The surface this nanobody covers is a mostly helical patch on the NTF2 domain of human Ras GTPase-activating protein-binding protein 1, where hydrophobic side chains lie beside polar and charged ones.

Target sequence: VGREFVRQYYTLLNQAPDMLHRFYGKNSSYVHGGLDSNGKPADAVYGQKEIHRKVMSQNFTNCHTKIRHVDAHATLNDGVVVQVMGLLSNNNQALRRFMQTFVLAPEGSVANKFYVHNDIFRY

Starting binder: EVQLLESGGGEVQPGGSLRLSCAASGFTVSDSVLSWYRQAPGKQREWVSTITDSGIIYYAESVKGRFTISRDNAKNTLYLQMSSLRAEDTAVYYCAKMNFGGALLPFGLYDYYWGQGTLVTVKP

Folding the sequences together gives this model.
């Protein structure tokens, strides 16, 4: 689940970022860790609707990723922590190193069905 | 039953134009996330363009400015208008419907329904 999720997430980021919000749930948190104008990390946003709005505001265009490492570990409440390290280019700009951490949680109504409960992206 | 039937392929000179069609049945194009892909001989299938169910459109950088994706909801048909064609555009072109979060897939994962493809050949 973890490695297939990572492959699908970054494929969708490249091909149809409008659809990324479908990976998240009503109680999910999302941090995209660019700095705000004051040099401080951006605040988290919560919920599928706010995550969609935040993703669209970031203007992902031809966003290419080169995944270097993926680690997946079981955690509390049958969750999975997934850490991704790699390189990312948005809008044909130079590749930048990034790390993204996901916590996948069971959806609850179907065995082995997961959603992204937490998402933290840092350059 | 979901079906996708591509047509409109053929031979064309460099710089020429073609319009590909994808007739859809078993679903409504306006409610779907639809894409074009292509596969040149000996290469992996390559993404070309996507129109989402909200109507937002995305293109691969290699075709941006030359190809236009569109849909006709009355005819339940997806189109790819190709212009300024080049030899490297030679490929079998496929339309695809995203199946996101279906009954047989884990939440947050997706698969595609594929058409059978239509061949586009740009003569050198």
């Amino acid at each position: 689940v973890g490695r297939e999720f990572v492959r699908q997430y970054y494929t969708l980021l490249n091909q149809a970022p409008d659809m990324l919000h479908r990976f998240y749930g009503k109680n999910s948190s999302y941090v995209h860790g660019g700095l705000d104008s004051n040099g401080k990390p951006a605040d988290a946003v919560y919920g599928q609707k706010e995550i969609h709005r935040k993703v669209m505001s970031q203007n992902f265009t031809n966003c290419h990723t080169k995944i270097r490492h993926v680690d997946a570990h079981a955690t509390l409440n049958d969750g999975v922590v997934v850490q991704v390290m790699g390189l990312l280019s948005n809008n044909n700009q130079a590749l930048r190193r990034f790390m993204q951490t996901f916590v996948l949680a069971p959806e609850g109504s179907v065995a082995n069905k997961f959603y992204v409960h937490n998402d933290i992206f840092r350059y | 039953e979901v079906q996708l039937l591509e047509s409109g392929g053929g031979e064309v000179q460099p710089g020429g134009s073609l319009r590909l069609s994808c007739a859809a049945s078993g679903f409504t194009v306006s409610d779907s996330v639809l894409s074009w892909y292509r596969q040149a001989p000996g290469k992996q299938r390559e993404w070309v363009s996507t129109i989402t169910d909200s109507g937002i459109i995305y293109y691969a950088e290699s075709v941006k400015g030359r190809f236009t994706i569109s849909r006709d909801n009355a005819k339940n048909t997806l189109y790819l208008q190709m212009s300024s064609l080049r030899a490297e555009d030679t490929a079998v072109y496929y339309c695809a419907k995203m199946n996101f979060g279906g009954a047989l897939l884990p939440f947050g994962l997706y698969d595609y329904y594929w058409g059978q493809g239509t061949l586009v050949t740009v003569k050198p």

All structures and binding changes here are computed predictions, not measurements. Numbering runs sequentially along each chain and follows no antibody scheme.

Initially, the binder's CDR2 loop surrounds target D18, its framework meets target Q15, N62 and N92, and its CDR3 loop covers target Q8, L12, R22, F23 and F114. Each candidate is made from the running best, which changes only when a candidate improves on it.

In which direction does T52K/Y58W/G108W push binding?

Prediction: Sharply downward. In the starting binder, T52 and Y58 of CDR2 both hydrogen-bond to target D18, while G108 of CDR3 grazes target F23. Three larger side chains may crowd the interface, but the candidate has no reliable pose to check.

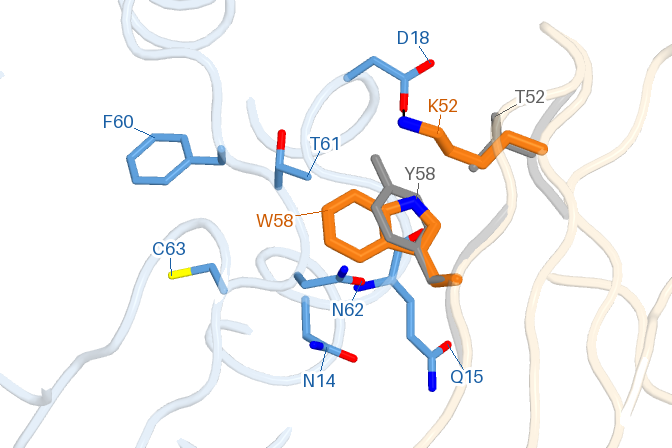
Y58W and T52K near target Q15, D18 and N62, with the old binder overlaid on the new pose (old side chains gray, new orange, target residues blue). These views use one predicted model apiece and draw its polar contacts as dashes; the discussion ignores those that don't recur across predictions.

What change in affinity results from Y58D/P106E/Y112H?

Prediction: Affinity falls steeply, and the binder's placement becomes uncertain. Y58D removes a ring lying along target Q15 through D18 and may set an acid against D18, although the two CDR3 mutations could share the blame.

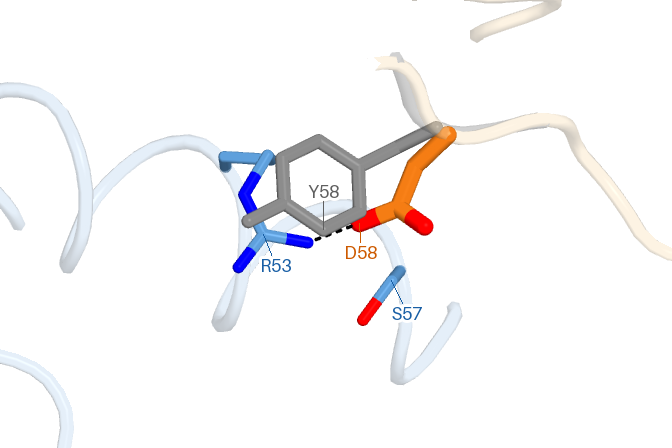
Y58D with target R53 and S57, the old binder overlaid on the new pose.

Does I56G/L104D/F107S render the binder less effective?

Prediction: No, slightly more effective, and all three mutations carry forward. Binder F107 rested against target F114; serine keeps that contact, hydrogen-bonds to the F114 backbone and also meets target K113. Binder G56 largely withdraws from target D18, and position 104 still has no lasting partner. Binder D53 no longer sits near D18, which may ease repulsion.

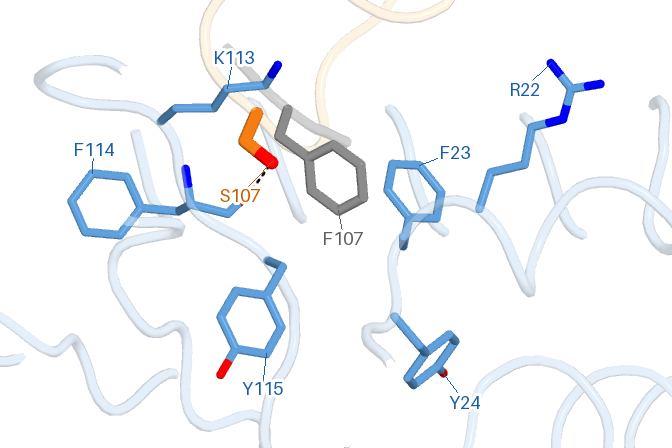
F107S with target F23, K113 and F114.

Does D53S/F100I/P106G compromise recognition of the target?

Prediction: Yes, recognition suffers. Binder D53 had a salt bridge to target R22 that serine cannot make. As the pose shifts, binder position 100 trades packing against target R22 and F23 for contact with L12 and a backbone hydrogen bond to R22. Either loss could matter.

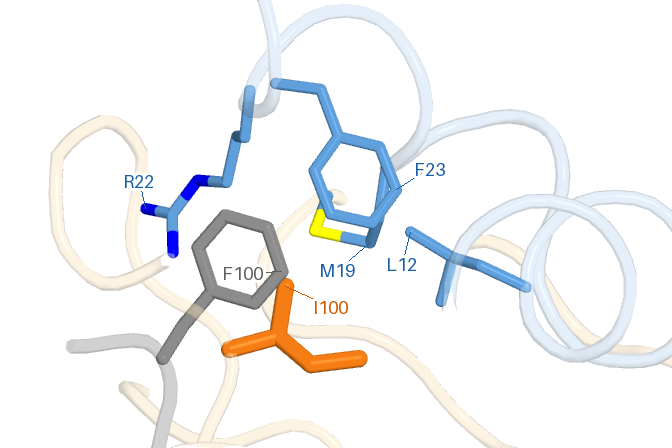
F100I with target L12, M19, R22 and F23.

True or false: relative to the running best, would T52I/F100E/G108L favor binding?

Prediction: False; it strongly disfavors binding, and no dependable pose emerges. Isoleucine lacks the hydroxyl that binder T52 offers target D18, glutamate replaces a ring beside target F23 with a charge, and leucine adds bulk at the interface.

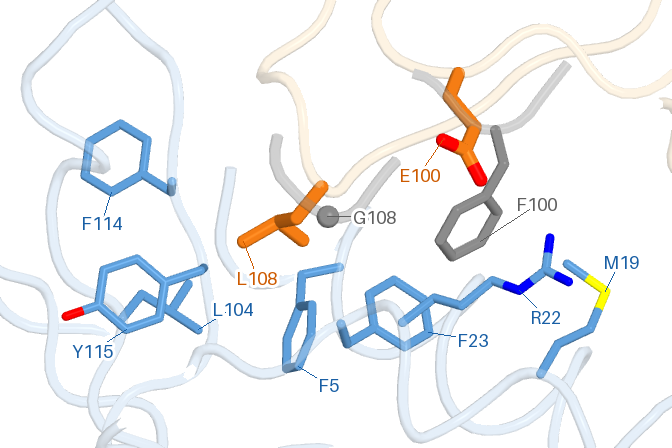
G108L and F100E with target F5, R22, F23 and F114.

Is the binder worse than the running best after T52Y/S107Q?

Prediction: Yes, far worse, with no trustworthy placement. Binder T52 and S107 were hydrogen-bonded to target D18 and the F114 backbone, respectively. Larger replacements may not fit, even though both are polar.

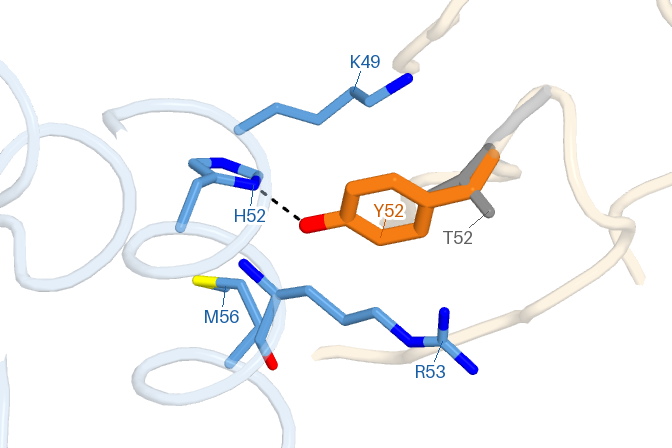
T52Y with target K49, H52, R53 and M56, the old binder overlaid on the new pose.

Which way does F100I/L105R/P106G push binding?

Prediction: Nowhere; it stays about level. Binder R105 gains a salt bridge to target E107 and G106 a backbone hydrogen bond to target Y24, while I100 loses target F23. Tolerance of F100I/P106G here points to D53S as the earlier liability, unless R105 is compensating.

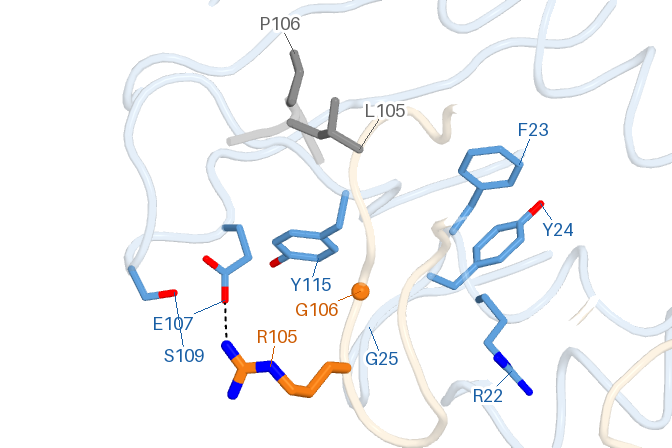
P106G and L105R with target Y24, E107 and S109, the old binder overlaid on the new pose.

How does affinity change with Y58W/P106N?

Prediction: Affinity rises, and this becomes the running best. Binder W58 keeps tyrosine's contacts along target Q15 through D18, including a hydrogen bond to D18, and its larger ring reaches target M56. Binder E61 and K64 add hydrogen bonds to target N62 and T61. Binder position 106 remains peripheral, so tryptophan is the likelier contributor, though it is not tested alone.

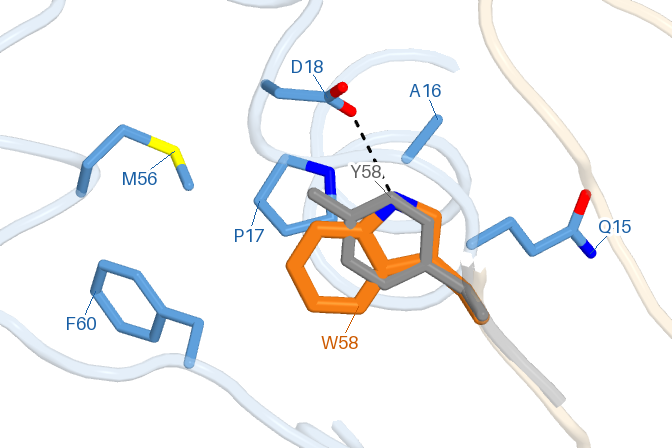
Y58W with target P17, D18 and M56.

Does W58Y/L105R/N106A make the binder less effective?

Prediction: Yes, less effective. Binder Y58 falls short of target M56, and R105 gives up leucine's packing against target N112 and F114, along with a backbone hydrogen bond. New bonds from binder S107 to target F114 apparently do not make up the difference.

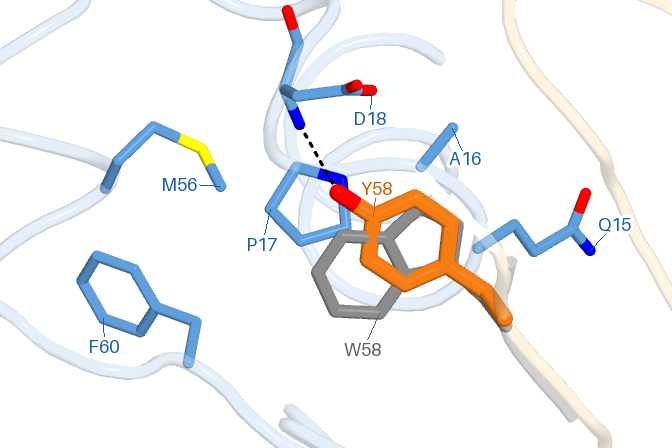
W58Y with target Q15, D18 and M56.

Is recognition compromised by W58Y/A103G/N106P?

Prediction: No, it is essentially unaffected. Binder position 58 loses target M56, and position 103 loses its packing and backbone hydrogen bond with target F114. The contacts do not explain this tolerance, which cautions against treating tryptophan as essential.

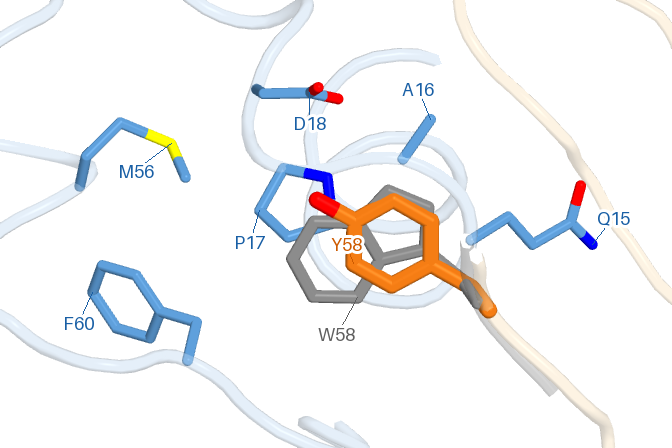
W58Y beside target A16, P17 and M56.

True or false: would W58Y/A103G/S107F favor binding over the running best?

Prediction: False; it disfavors binding. Binder positions 58 and 103 again lose target M56 and F114. Binder S107 now only brushes the target, whereas F107 lies against target V1, F5, F114 and Y115. This candidate differs from the previous one only at 106 and 107, so extra hydrophobic contact there is no guarantee of a gain.

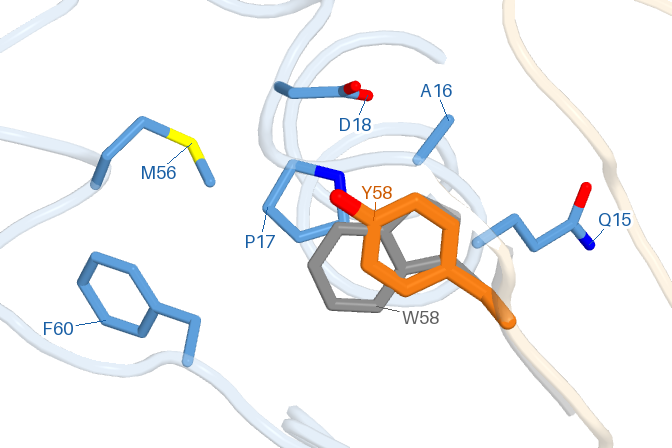
W58Y with target P17, D18 and F60.

Does W58V/M98Q/Y112T leave a worse binder than the running best?

Prediction: Yes, it binds worse. Of tryptophan's partners, binder V58 retains only target Q15. Binder Q98 loses methionine's hydrophobic contact with target L12, and T112 loses tyrosine's hydrogen bond to target Q15. Any of these losses could contribute.

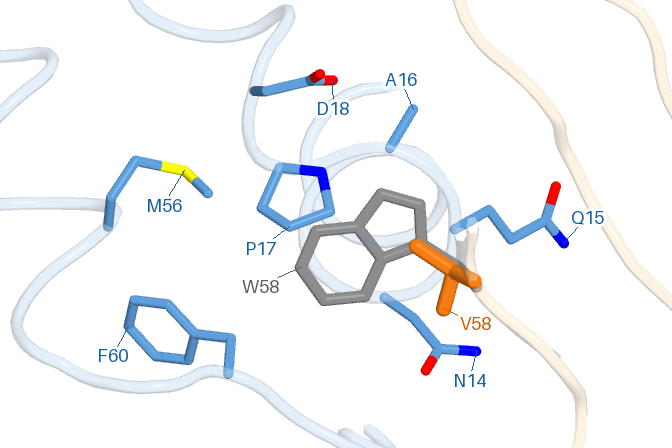
W58V with target Q15, P17 and M56.

In which direction does W58Y/F100I move binding?

Prediction: Neither; it stays roughly put. Binder I100 covers target M19 and F23 as phenylalanine did, and Y58 holds target Q15 through D18 despite losing M56. Both mutations preserve much of the original chemistry, which may be why they are tolerated.

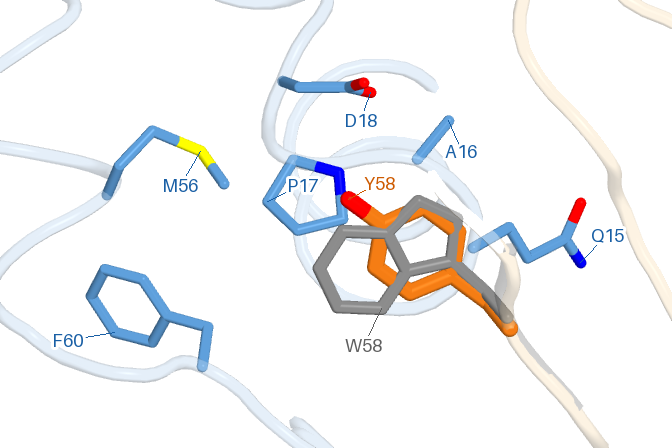
W58Y alongside target Q15 through D18.

What happens to affinity with T52L/W58F/N106T?

Prediction: Affinity falls drastically, and the complex cannot be modelled with confidence. Binder T52 and W58 both hydrogen-bond to target D18. Neither leucine nor phenylalanine has a side-chain donor, so covering that carboxylate probably becomes costly.

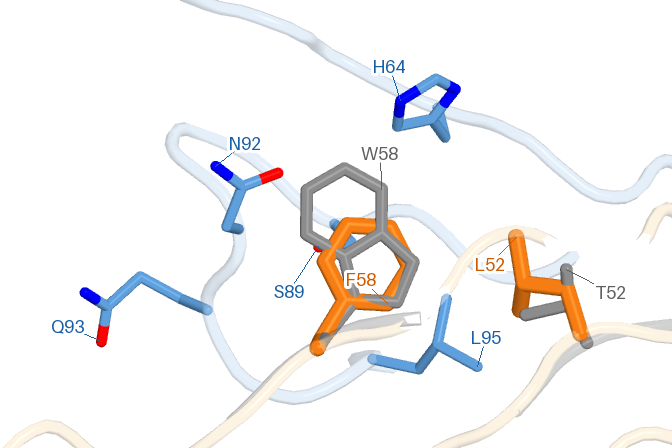
W58F and T52L with target H64, N92 and L95, the old binder overlaid on the new pose.

Does A103E/D104Y/L105T render the binder less effective?

Prediction: No, about equally effective. These CDR3 positions release target N112 and F114, but binder N106 and S107 form backbone hydrogen bonds along the same target stretch. The loop seems able to substitute one segment for another.

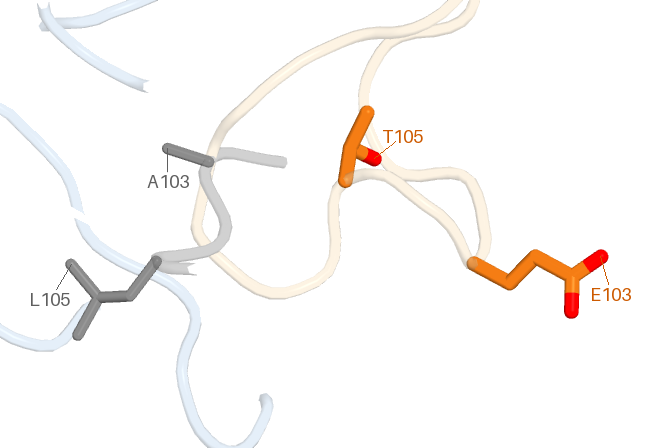
L105T and A103E, the old binder overlaid on the new pose, with no target residue near enough to draw.

Does T50S/T52W/W58Q compromise recognition?

Prediction: Yes, severely, leaving no credible pose. Binder T50 was only lightly engaged, but T52 fitted against target D18 and M19, where tryptophan may be too bulky. Glutamine also removes the ring that covered target P17.

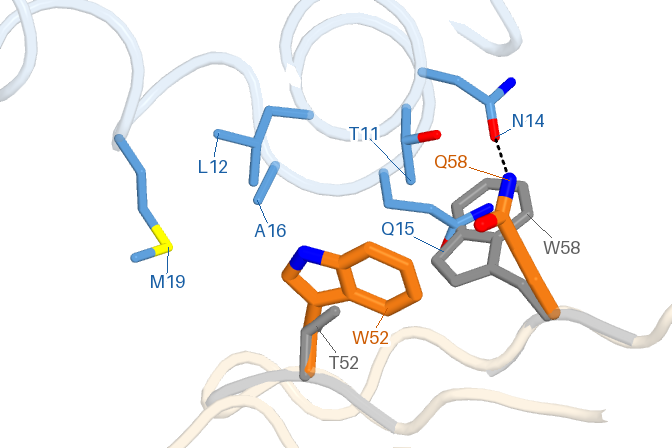
W58Q and T52W with target L12, Q15 and M19, the old binder overlaid on the new pose.

True or false: compared with the running best, would F100I/A103G favor binding?

Prediction: False; binding is about unchanged. Binder I100 again preserves contact with target M19 and F23. Binder G103 lets go of target F114, suggesting that alanine's hold there is dispensable.

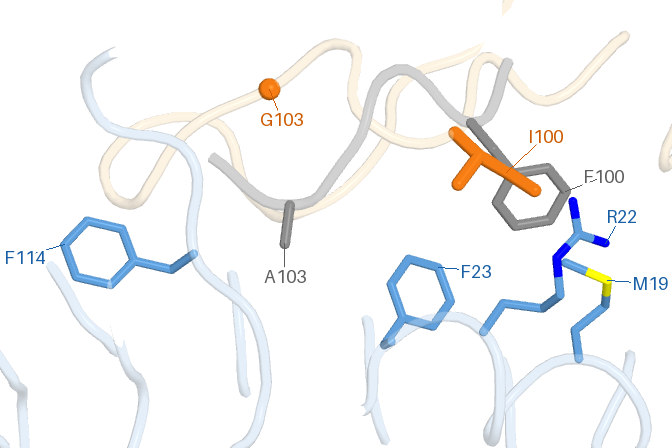
F100I and A103G with target M19, F23 and F114.

Is the binder worse after W58T/A103Y than the running best?

Prediction: Yes, it binds worse. Binder T58 hydrogen-bonds to the target Q15 backbone but abandons A16, P17, D18 and M56. Binder Y103 keeps target F114 and adds V1 and F5, apparently too little to compensate. As with valine, a short side chain at 58 seems to cover too little surface.

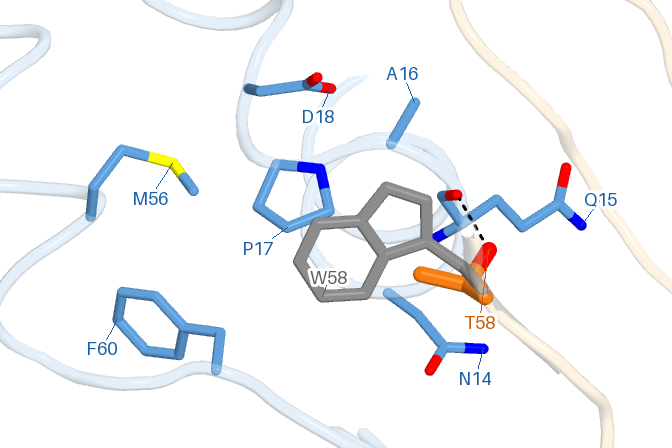
W58T with target Q15, P17, D18 and M56.

In which direction does M98W/A103Q/N106L push binding?

Prediction: Upward, and all three mutations are kept. Binder M98 lay against target L12, whereas W98 spans L12 and Q15. Binder T50 gains a hydrogen bond to the Q15 backbone, and F100 moves from target F23 to L12. Binder Q103 releases target F114 and L106 has no lasting partner, so fuller packing around L12 is a plausible cause, though no mutation is isolated.

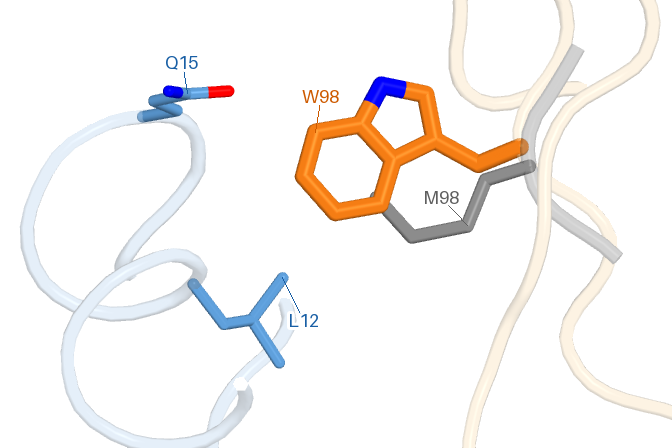
M98W with target L12 and Q15.

The best design overall combines I56G/Y58W/M98W/A103Q/L104D/P106L/F107S. It has a confidently modelled interface and is predicted to bind far better than the start.

Final binder: EVQLLESGGGEVQPGGSLRLSCAASGFTVSDSVLSWYRQAPGKQREWVSTITDSGGIWYAESVKGRFTISRDNAKNTLYLQMSSLRAEDTAVYYCAKWNFGGQDLLSGLYDYYWGQGTLVTVKP

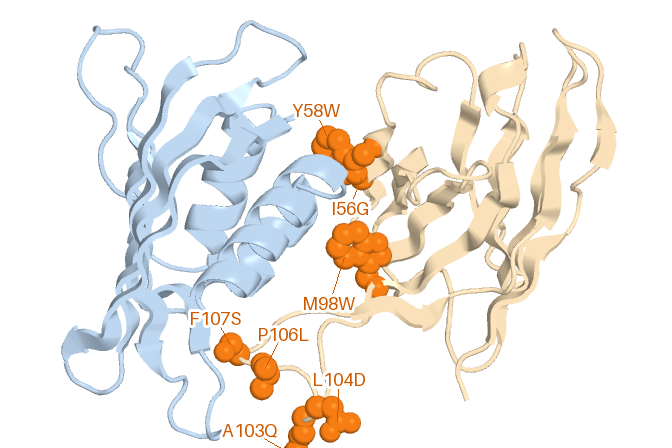
The final complex, with the target pale blue, the binder pale orange and side chains that differ from the start as orange spheres.

The predictions favor a CDR2 that supplies hydrogen bonds to target D18. Binder position 52 is best left as the small, polar threonine: every candidate that enlarges it fares far worse, though always alongside other mutations. Position 58 favors an aromatic hydrogen-bond donor, tryptophan or tyrosine, lying over target P17 and D18. Binder D53 appears worth keeping opposite target R22, and the best design retains framework Y37 and W47 against target Q15 and E61 against target N62 and N92.

In CDR3, the predictions favor hydrophobic cover for target L12 and M19, with tryptophan at binder position 98 and phenylalanine or isoleucine at 100, while L109 and Y110 stay against target Q8. Binder positions 103 to 106 accept varied side chains, and serine at 107 accompanies better results than larger residues do. The changes to avoid are bulk at 52 or 108, short or acidic residues at 58, and probably a charge at 100.